Reading a nanobody interface with a rhodanese domain, one substitution at a time

The target is a rhodanese domain-containing protein from Floricoccus.

Target sequence: MIEQISTTDLENLINKDKDDSLIIVDVREPYEYEEGHIADSVNIPLNQLPLALESFEEDQNYYIICHLGQRSMHACNYLAANDIKTTNVIGGMEAWTGDIEIGNEY

Starting nanobody, numbered straight along the chain shown: EVQLVESGGGLVQAGGSLGLSCSASGLAFRMATMGWYRQAPGKQREFVARITSRGSTDYADTVKGRFTISRDNAKNTVYLQMNSLKPEDTAVYYCSSRGFPRGEYWGQGTLVTVSS

In silico complex, binder last:
């Protein structure tokens, strides 16, 4: 069963994260990420997840976001099949109202 | 392209301390495992320290208790604090990364010389 979180609850977690310990993975395409993304998120496009699998640690929980929540749910299912703990962000970047960064690879 | 740039090397007396830095770009740093290796003259490159994305650390037996690896994700930077330095620590120190993009990447190295 894939854990899920709203964008509002995620923003609250980010604001409370004094240790900078949250890892947010944006699985949209690079051009989508470059146009605007959650501050300090990491971009790993959905189709490249197999190449990035060794970067995921089994003891770490990852928050996975895309535009609307569908690509990120596919990512969560793929990662869970590889024993990676993930939380899907419901509503995706469409629902996000927090801080935005523009540009930056990865 | 992944770039790793070390700094902080120099000459230091035995018993002294020195801090190294490695600035990283072109990679998903927050999800990378970062490390330090060293190569002394006439020797093979050897592992010194490693830090995972979540902050778990591992050290070579020869440096445990004297060296500390740390990372600053906001600055895309990994550090190696070296205390109680010995002439045997003299080497070129290399920063390494493993993660996304896939592969193992290396910096050009920074020379540390420990005089007796």
């Amino acid at each position: 069963m894939i854990e899920q979180i709203s964008t509002t609850d995620l923003e609250n977690l980010i604001n409370k994260d004094k240790d900078d310990s949250l890892i947010i993975v944006d699985v949209r395409e690079p051009y989508e990420y470059e146009e605007g993304h959650i501050a300090d998120s990491v971009n790993i496009p959905l189709n490249q997840l197999p190449l990035a699998l060794e970067s995921f640690e089994e003891d770490q929980n990852y928050y996975i976001i895309c535009h609307l929540g569908q690509r990120s749910m596919h990512a969560c299912n793929y990662l869970a099949a590889n024993d990676i703990k993930t939380t899907n962000v419901i509503g995706g970047m469409e629902a996000w109202t927090g801080d935005i960064e523009i540009g930056n690879e990865y | 392209e992944v770039q790793l740039v070390e700094s902080g090397g120099g000459l230091v007396q035995a018993g002294g301390s020195l801090g190294l830095s490695c600035s990283a770009s072109g990679l998903a740093f927050r999800m990378a495992t970062m490390g330090w290796y060293r190569q002394a003259p006439g020797k093979q490159r050897e592992f010194v320290a490693r830090i995972t994305s979540r902050g778990s650390t591992d050290y070579a037996d020869t440096v445990k208790g004297r060296f500390t690896i740390s990372r600053d994700n906001a600055k895309n930077t990994v550090y190696l604090q070296m205390n109680s330095l010995k002439p045997e620590d003299t080497a070129v120190y290399y920063c390494s990364s493993r993660g996304f993009p896939r592969g193992e990447y290396w910096g050009q190295g920074t020379l540390v010389t420990v005089s007796s």

Everything below, structures and outcomes alike, is computed rather than measured: the verdicts are predictions of binding taken from a model's own confidence in the interface.

Problem: Ser53 sits in CDR2 of the nanobody, where both its backbone and its side chain hydrogen-bond to the target's Glu57. The first mutant carries S53I. Is this a neutral change as far as predicted binding goes?

Solution: No, it is predicted to be detrimental, and plainly so. The model cannot place Ile53 reliably, so its new contacts cannot be read. A likely reason is that a bulky, greasy side chain is a poor match for the charged Glu57. The starting design remains the best design so far.

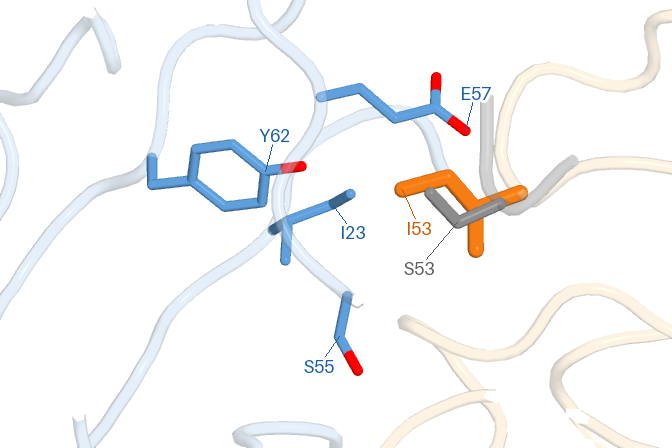
S53I, with the old side chain in gray, the new one in orange and target residues Ile23, Ser55, Glu57 and Tyr62 in blue. Only one of the repeated predictions is pictured each time, with dashes for its possible hydrogen bonds; some don't hold up in repeat predictions, and the text doesn't count them.

Problem: Ala28, in CDR1, rests against the target's Tyr106. The next mutant has A28L, which puts a larger hydrophobic side chain in the same place. Would it outcompete the best design so far for the target?

Solution: No, plausibly it would lose; the model ranks it clearly lower. Leu28 does reach more of the target, touching Val42 and Ile44 as well as Tyr106. But the binder's Phe100 loses its contact with Ile44, so the leucine may be crowding a better-placed aromatic ring. Ala28 stays.

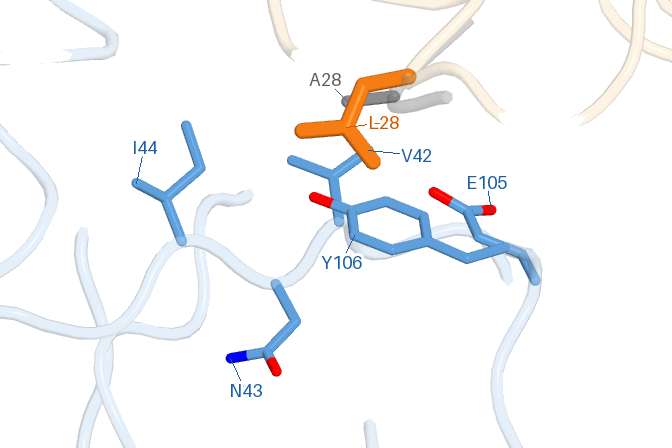
A28L beside target residues Val42, Asn43, Ile44, Glu105 and Tyr106.

Problem: Return to Ser53 in CDR2, with its backbone and side-chain hydrogen bonds to the target's Glu57. S53G removes the side chain altogether. Can it be regarded as beneficial for predicted engagement of the target?

Solution: Yes, it is predicted to be beneficial, by a clear margin. Gly53 keeps the backbone hydrogen bond to Glu57, and the neighboring Arg54 gains one of its own to the same residue, while Phe100 gives up its contact with the target's Leu51. Perhaps a small residue simply suits this spot, the side-chain bond being dispensable. S53G is carried forward, and this mutant becomes the best design so far.

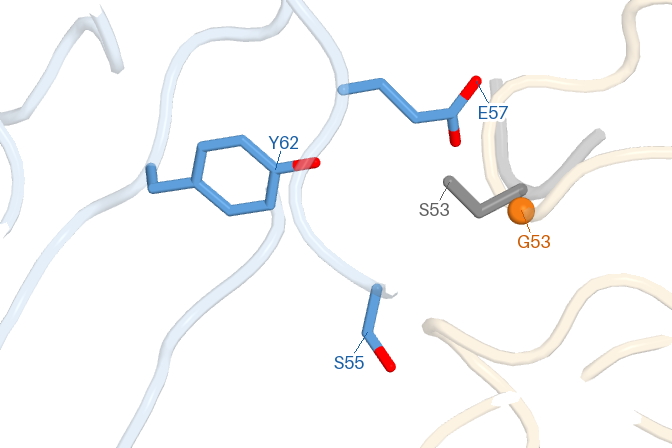
S53G beside target residues Ser55, Glu57 and Tyr62.

Problem: Arg54, next along CDR2, now makes a backbone hydrogen bond to the target's Glu57. Its side chain lies against Glu57 and Asp59 and hydrogen-bonds to the backbone of Glu58. R54S swaps this long, positively charged side chain for a short, neutral one. Is predicted binding to the target diminished?

Solution: No; it is predicted to be enhanced, again clearly. Ser54 keeps the backbone bond to Glu57 and adds one from its side chain, while the contacts with Glu58 and Asp59 go. Elsewhere, the binder's framework residue Asn73 gains a hydrogen bond to the target's Asp20. These gains may outweigh the lost charge attraction, though the contacts do not settle it. R54S joins S53G in the best design so far.

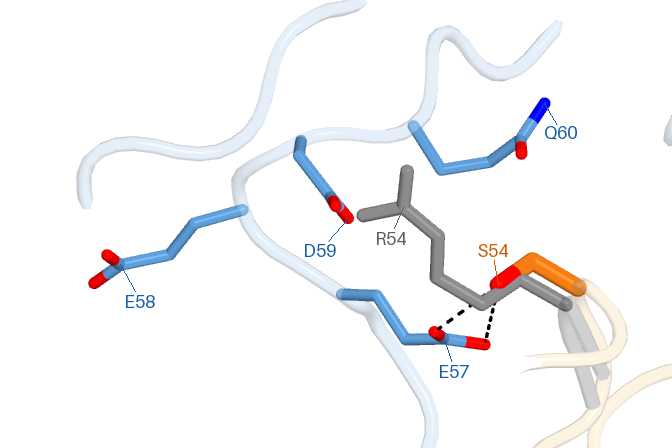
R54S beside target residues Glu57, Glu58, Asp59 and Gln60.

Problem: Gly99, in CDR3, only grazes the target's Glu54 and Ser55. G99S adds a small polar side chain. In the model's view, does it help or hurt?

Solution: It is predicted to hurt, plainly. Ser99 grazes Ser55 alone and makes no new bond, and Asn73 loses its hydrogen bond to the target's Asp20. The added bulk may unsettle the fit slightly, but the local contacts say little about why. Gly99 is kept.

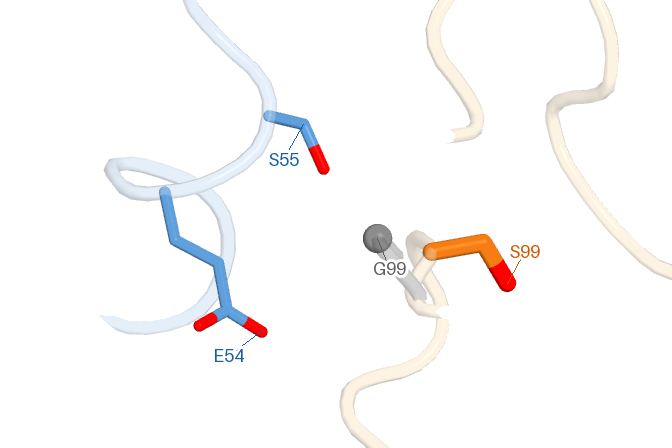
G99S beside target residues Glu54 and Ser55.

Problem: Arg30, in CDR1, forms a salt bridge with the target's Asp20. Its side chain also hydrogen-bonds to that residue's backbone and lies along Ile23 and Val42. Does R30H confer improved recognition of the target, as predicted?

Solution: No, predicted recognition worsens, and by a large margin. The model gives no trustworthy placement for His30, so its contacts stay unknown. Histidine is shorter than arginine and mostly uncharged at neutral pH, which probably makes it a weak partner for Asp20. Arg30 stays in the best design so far.

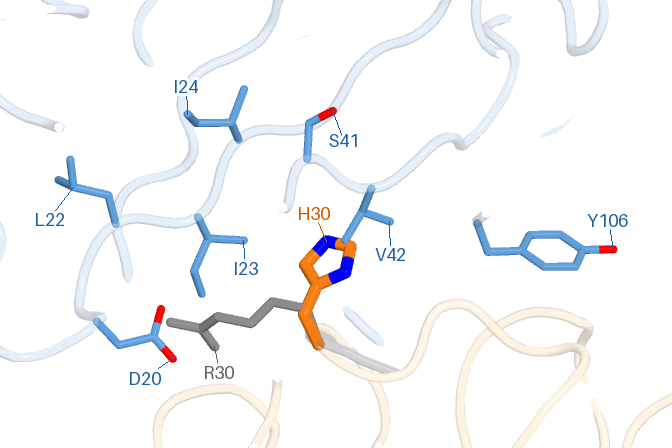
R30H, with the variant laid onto the earlier design's pose, beside target residues Asp20, Leu22, Ile23, Ile24, Ser41, Val42 and Tyr106.

Problem: Phe100, in CDR3, touches the target's Ile44, Pro45, Gln48, Leu51, Ala52 and Tyr106, and its backbone hydrogen-bonds to Ser55. F100L keeps the position hydrophobic but removes the aromatic ring. Is this neutral for predicted binding?

Solution: No, it is predicted to be strongly detrimental. Leu100 holds on to only Ile44 and Ala52, the bond to Ser55 disappears, and the binder's Met31 loses touch with the target's Val25. Leucine is greasy enough, so the likely shortfall is the size and flat shape of the ring. Phe100 remains.

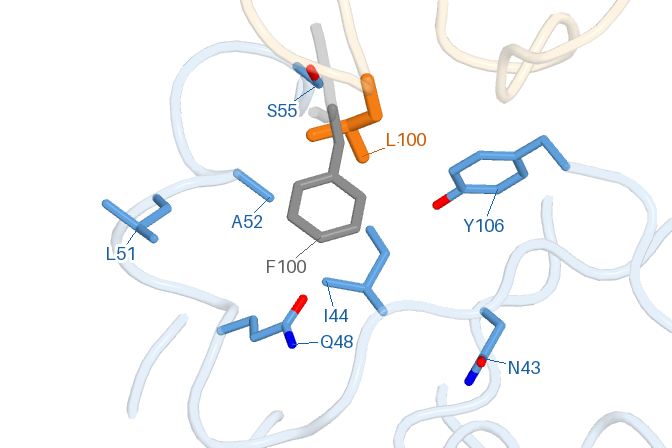
F100L beside target residues Asn43, Ile44, Gln48, Leu51, Ala52, Ser55 and Tyr106.

Problem: Arg30 comes up again, with its salt bridge to the target's Asp20 and its contacts along Ile23 and Val42. R30N keeps a polar side chain but drops the charge and much of the length. Would this mutant plausibly outcompete the best design so far?

Solution: No, plausibly it would lose, and the predicted drop is large. The nanobody settles in a different pose, with Asn30 now against the target's Leu51. Without a positive charge, asparagine cannot form the salt bridge to Asp20, which may be part of what holds the original pose. The substitution is dropped.

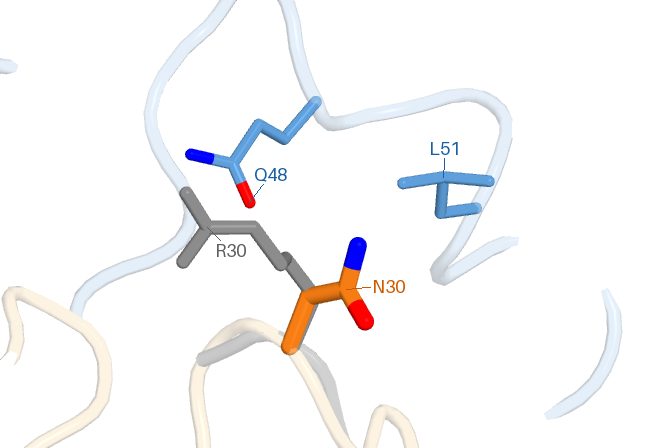
R30N, with the old binder laid onto the new pose, beside target residues Gln48 and Leu51.

Problem: Arg98, in CDR3, forms a salt bridge with the target's Glu54. R98H offers a smaller side chain that can still hydrogen-bond. Can it be regarded as beneficial for predicted engagement?

Solution: No, it is predicted to be inconsequential; the two designs rank about the same. His98 replaces the salt bridge with a hydrogen bond to the same Glu54. Keeping a polar partner there is perhaps enough. With no gain to show, the best design so far retains Arg98.

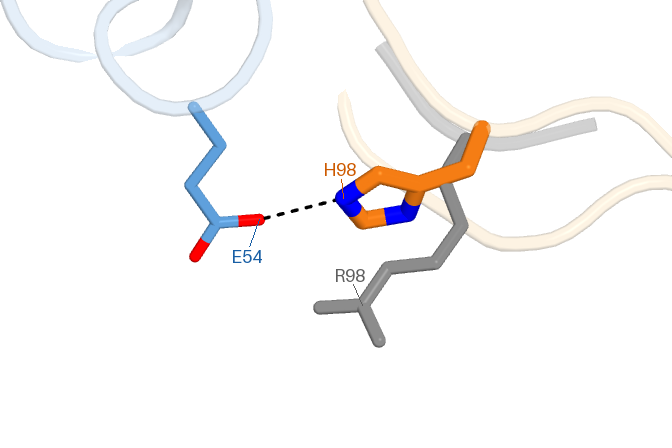
R98H beside target residue Glu54.

Problem: Met31, in CDR1, reaches into a mostly hydrophobic patch of the target, touching Ile23, Val25, Val42, Ile44, Ser55, Phe56 and Tyr62. M31L exchanges one greasy side chain for another. Is predicted binding diminished?

Solution: No, it is predicted to be undiminished, roughly level with the best design so far. Leu31 keeps Val42, Ile44, Phe56 and Tyr62 but lets go of Ile23, Val25 and Ser55, while the binder's Arg30 gains a hydrogen bond to the backbone of the target's Leu22. Leucine's similar size and greasiness probably explain the tie. Met31 stays.

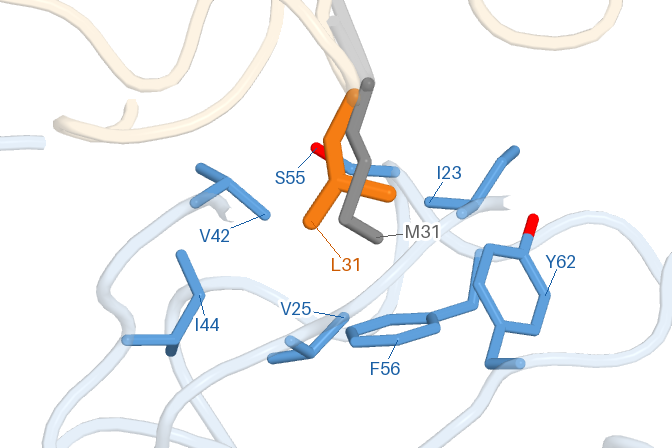
M31L beside target residues Ile23, Val25, Val42, Ile44, Ser55, Phe56 and Tyr62.

Problem: Thr52, in CDR2, hydrogen-bonds to the target's Glu57, the residue that Gly53 and Ser54 also hold. T52Y brings in a large aromatic side chain. Does the model expect it to help or hurt?

Solution: Neither, by this prediction. Tyr52 merely grazes Glu57 and the hydrogen bond is gone, yet the ranking hardly moves. The neighboring bonds to Glu57 may make this one redundant. Thr52 is retained.

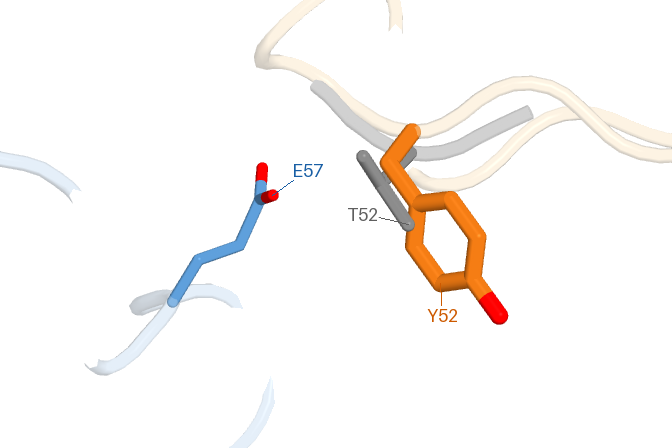
T52Y beside target residue Glu57.

Problem: Gly26, near the start of CDR1, just grazes the target's Tyr106. G26T adds a branched side chain. Does it confer improved recognition, as predicted?

Solution: No, predicted recognition worsens greatly. Thr26 still only grazes Tyr106, but the binder's Phe100 and Pro101 both lose their contacts with that residue. The extra bulk may push the loops out of place, although the lost contacts look modest beside so large a drop. Gly26 stays.

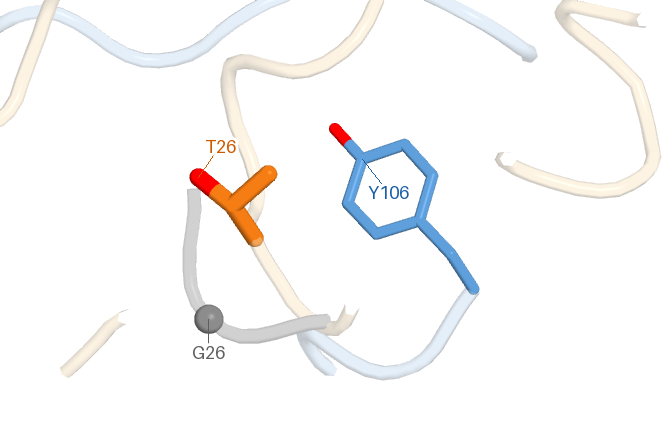
G26T beside target residue Tyr106.

Problem: Met31 still fills the patch formed by the target's Ile23, Val25, Val42, Ile44, Ser55, Phe56 and Tyr62. M31S puts a small polar side chain there instead. Is this a neutral change for predicted binding?

Solution: No, it is predicted to be detrimental, by a large margin. The model cannot settle on a dependable position for Ser31, so no new contacts can be listed. Serine is probably too small and too polar to fill a greasy patch. Met31 holds its place.

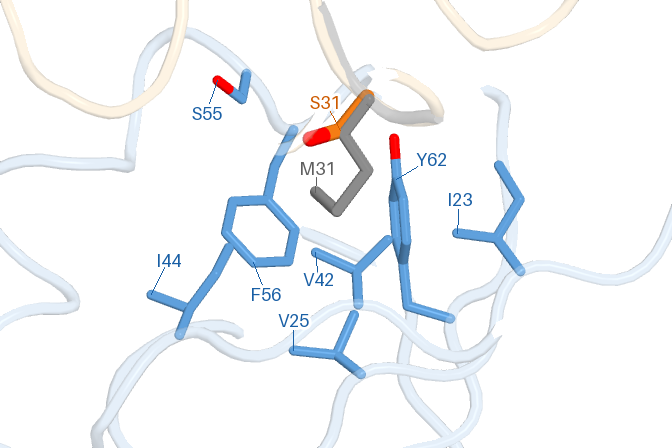
M31S, with the variant laid onto the earlier design's pose, beside target residues Ile23, Val25, Val42, Ile44, Ser55, Phe56 and Tyr62.

Problem: Arg30 both pairs with the target's Asp20 and lies along the hydrophobic Ile23 and Val42. R30V keeps a greasy character and gives up the charge. Would the mutant plausibly outcompete the best design so far?

Solution: No, plausibly it would lose, and heavily, according to the model. The pose shifts again, leaving Val30 grazing the target's Leu51. Valine can neither pair with Asp20 nor reach as far as arginine, which likely accounts for much of the loss. Arg30 is kept.

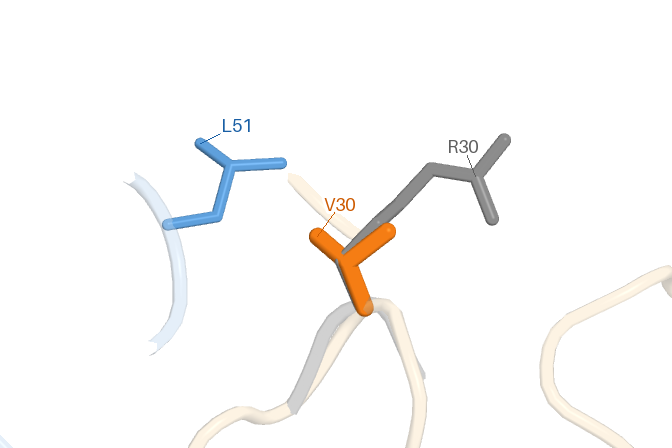
R30V, with the old binder laid onto the new pose, beside target residue Leu51.

Problem: Thr52 makes its side-chain hydrogen bond to the target's Glu57. T52A trims that side chain to a single methyl group. Can this be regarded as beneficial for predicted engagement?

Solution: No, it is predicted to be inconsequential. Ala52 only grazes Glu57 and the bond is lost, with little change in rank. As with the large tyrosine, the likely reading is that other residues already hold Glu57 well enough. The best design so far is unchanged.

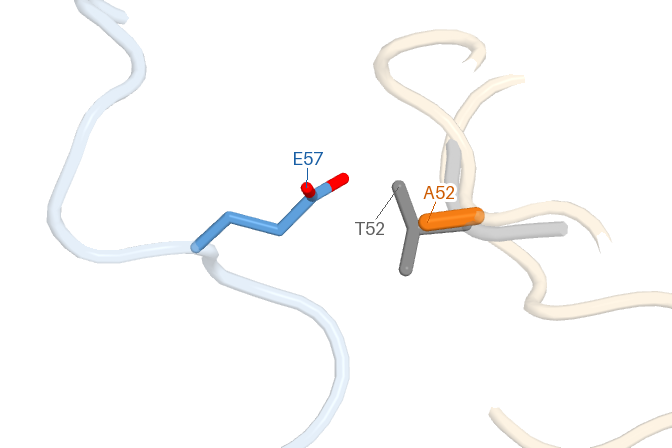
T52A beside target residue Glu57.

Problem: Phe100 spreads over the target's Ile44, Pro45, Gln48, Leu51, Ala52 and Tyr106, with a backbone hydrogen bond to Ser55. F100G takes the whole side chain away. Is predicted binding diminished?

Solution: Yes, severely diminished, the model predicts. Gly100 keeps the backbone bond to Ser55 but none of the side-chain contacts. Arg30 picks up hydrogen bonds to the backbones of the target's Leu22 and Asp40 but leaves Ile23, Asn73 loses its bond to Asp20, and Pro101 loses Tyr106. The missing hydrophobic surface is the probable cause. Phe100 stays.

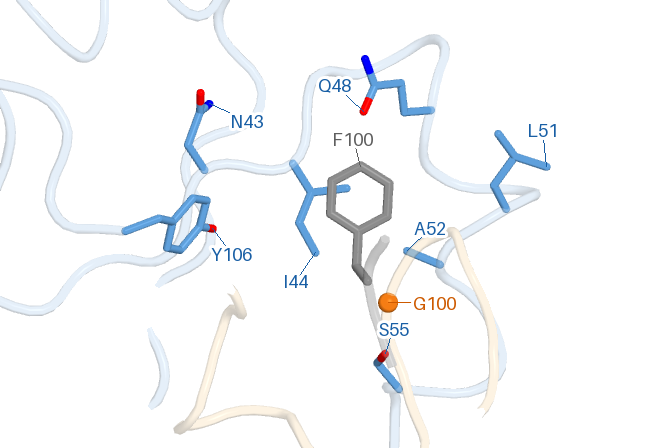
F100G beside target residues Asn43, Ile44, Gln48, Leu51, Ala52, Ser55 and Tyr106.

Problem: At the same Phe100, with the same broad set of target contacts, F100P substitutes a compact, rigid, non-aromatic residue. Does the model say it helps or hurts?

Solution: It is predicted to hurt, and badly. Pro100 touches only the target's Ser55, without the backbone hydrogen bond, and Met31 again loses Val25. Proline is probably too small to cover what the ring covered. The substitution is not carried forward.

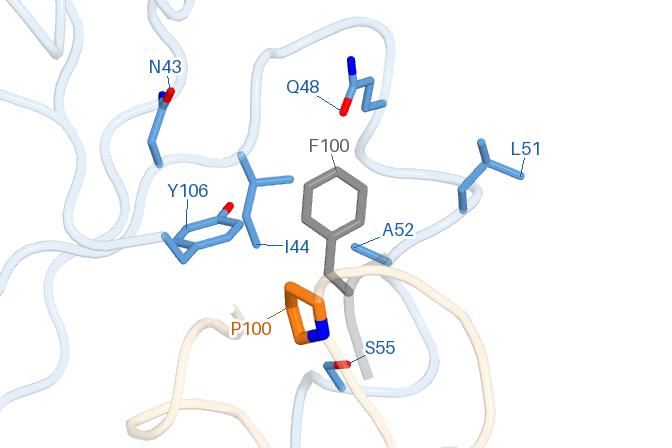
F100P beside target residues Asn43, Ile44, Gln48, Leu51, Ala52, Ser55 and Tyr106.

The overall best is therefore the starting nanobody with S53G + R54S, predicted to be far better than the start, with an interface the model places confidently.

Final design: EVQLVESGGGLVQAGGSLGLSCSASGLAFRMATMGWYRQAPGKQREFVARITGSGSTDYADTVKGRFTISRDNAKNTVYLQMNSLKPEDTAVYYCSSRGFPRGEYWGQGTLVTVSS

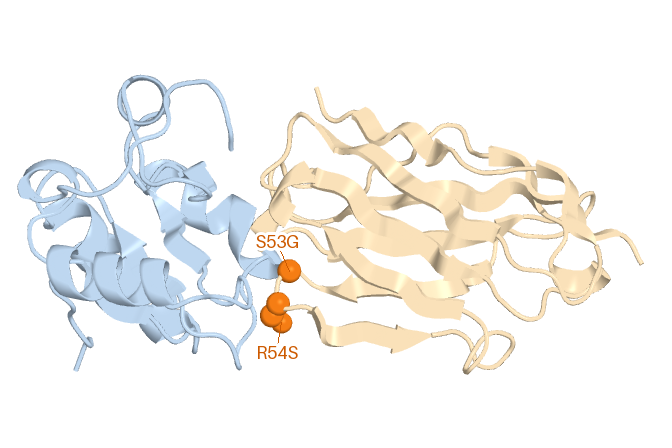
The whole final complex, with the target in pale blue, the binder in pale orange and the side chains that differ from the start as orange spheres.

What does this target want from a binder? The predictions favor three anchors. Position 100 needs a large aromatic side chain over the target's Ile44, Pro45, Gln48, Leu51, Ala52 and Tyr106; leucine, proline and glycine all fall far short. Position 31 needs a sizeable hydrophobic side chain for the patch around Val42, Ile44, Phe56 and Tyr62: methionine and leucine look equivalent, serine much worse. Position 30 favors arginine, which can pair with Asp20 while lying along Ile23 and Val42; histidine, asparagine and valine all lose heavily.

Around Glu57, the predictions favor small residues at 53 and 54. Glycine beats serine at 53, where isoleucine does poorly, and serine beats arginine at 54, so an opposite charge facing acidic residues is not automatically the better choice. Position 52 tolerates threonine, tyrosine or alanine, and position 98 accepts arginine or histidine opposite Glu54.

Finally, avoid adding bulk where the loops are already close to the target. The substitutions at 26, 28 and 99 are all predicted to cost binding, most of all at 26, though each position was tested with only one replacement and the contacts explain the losses only in part.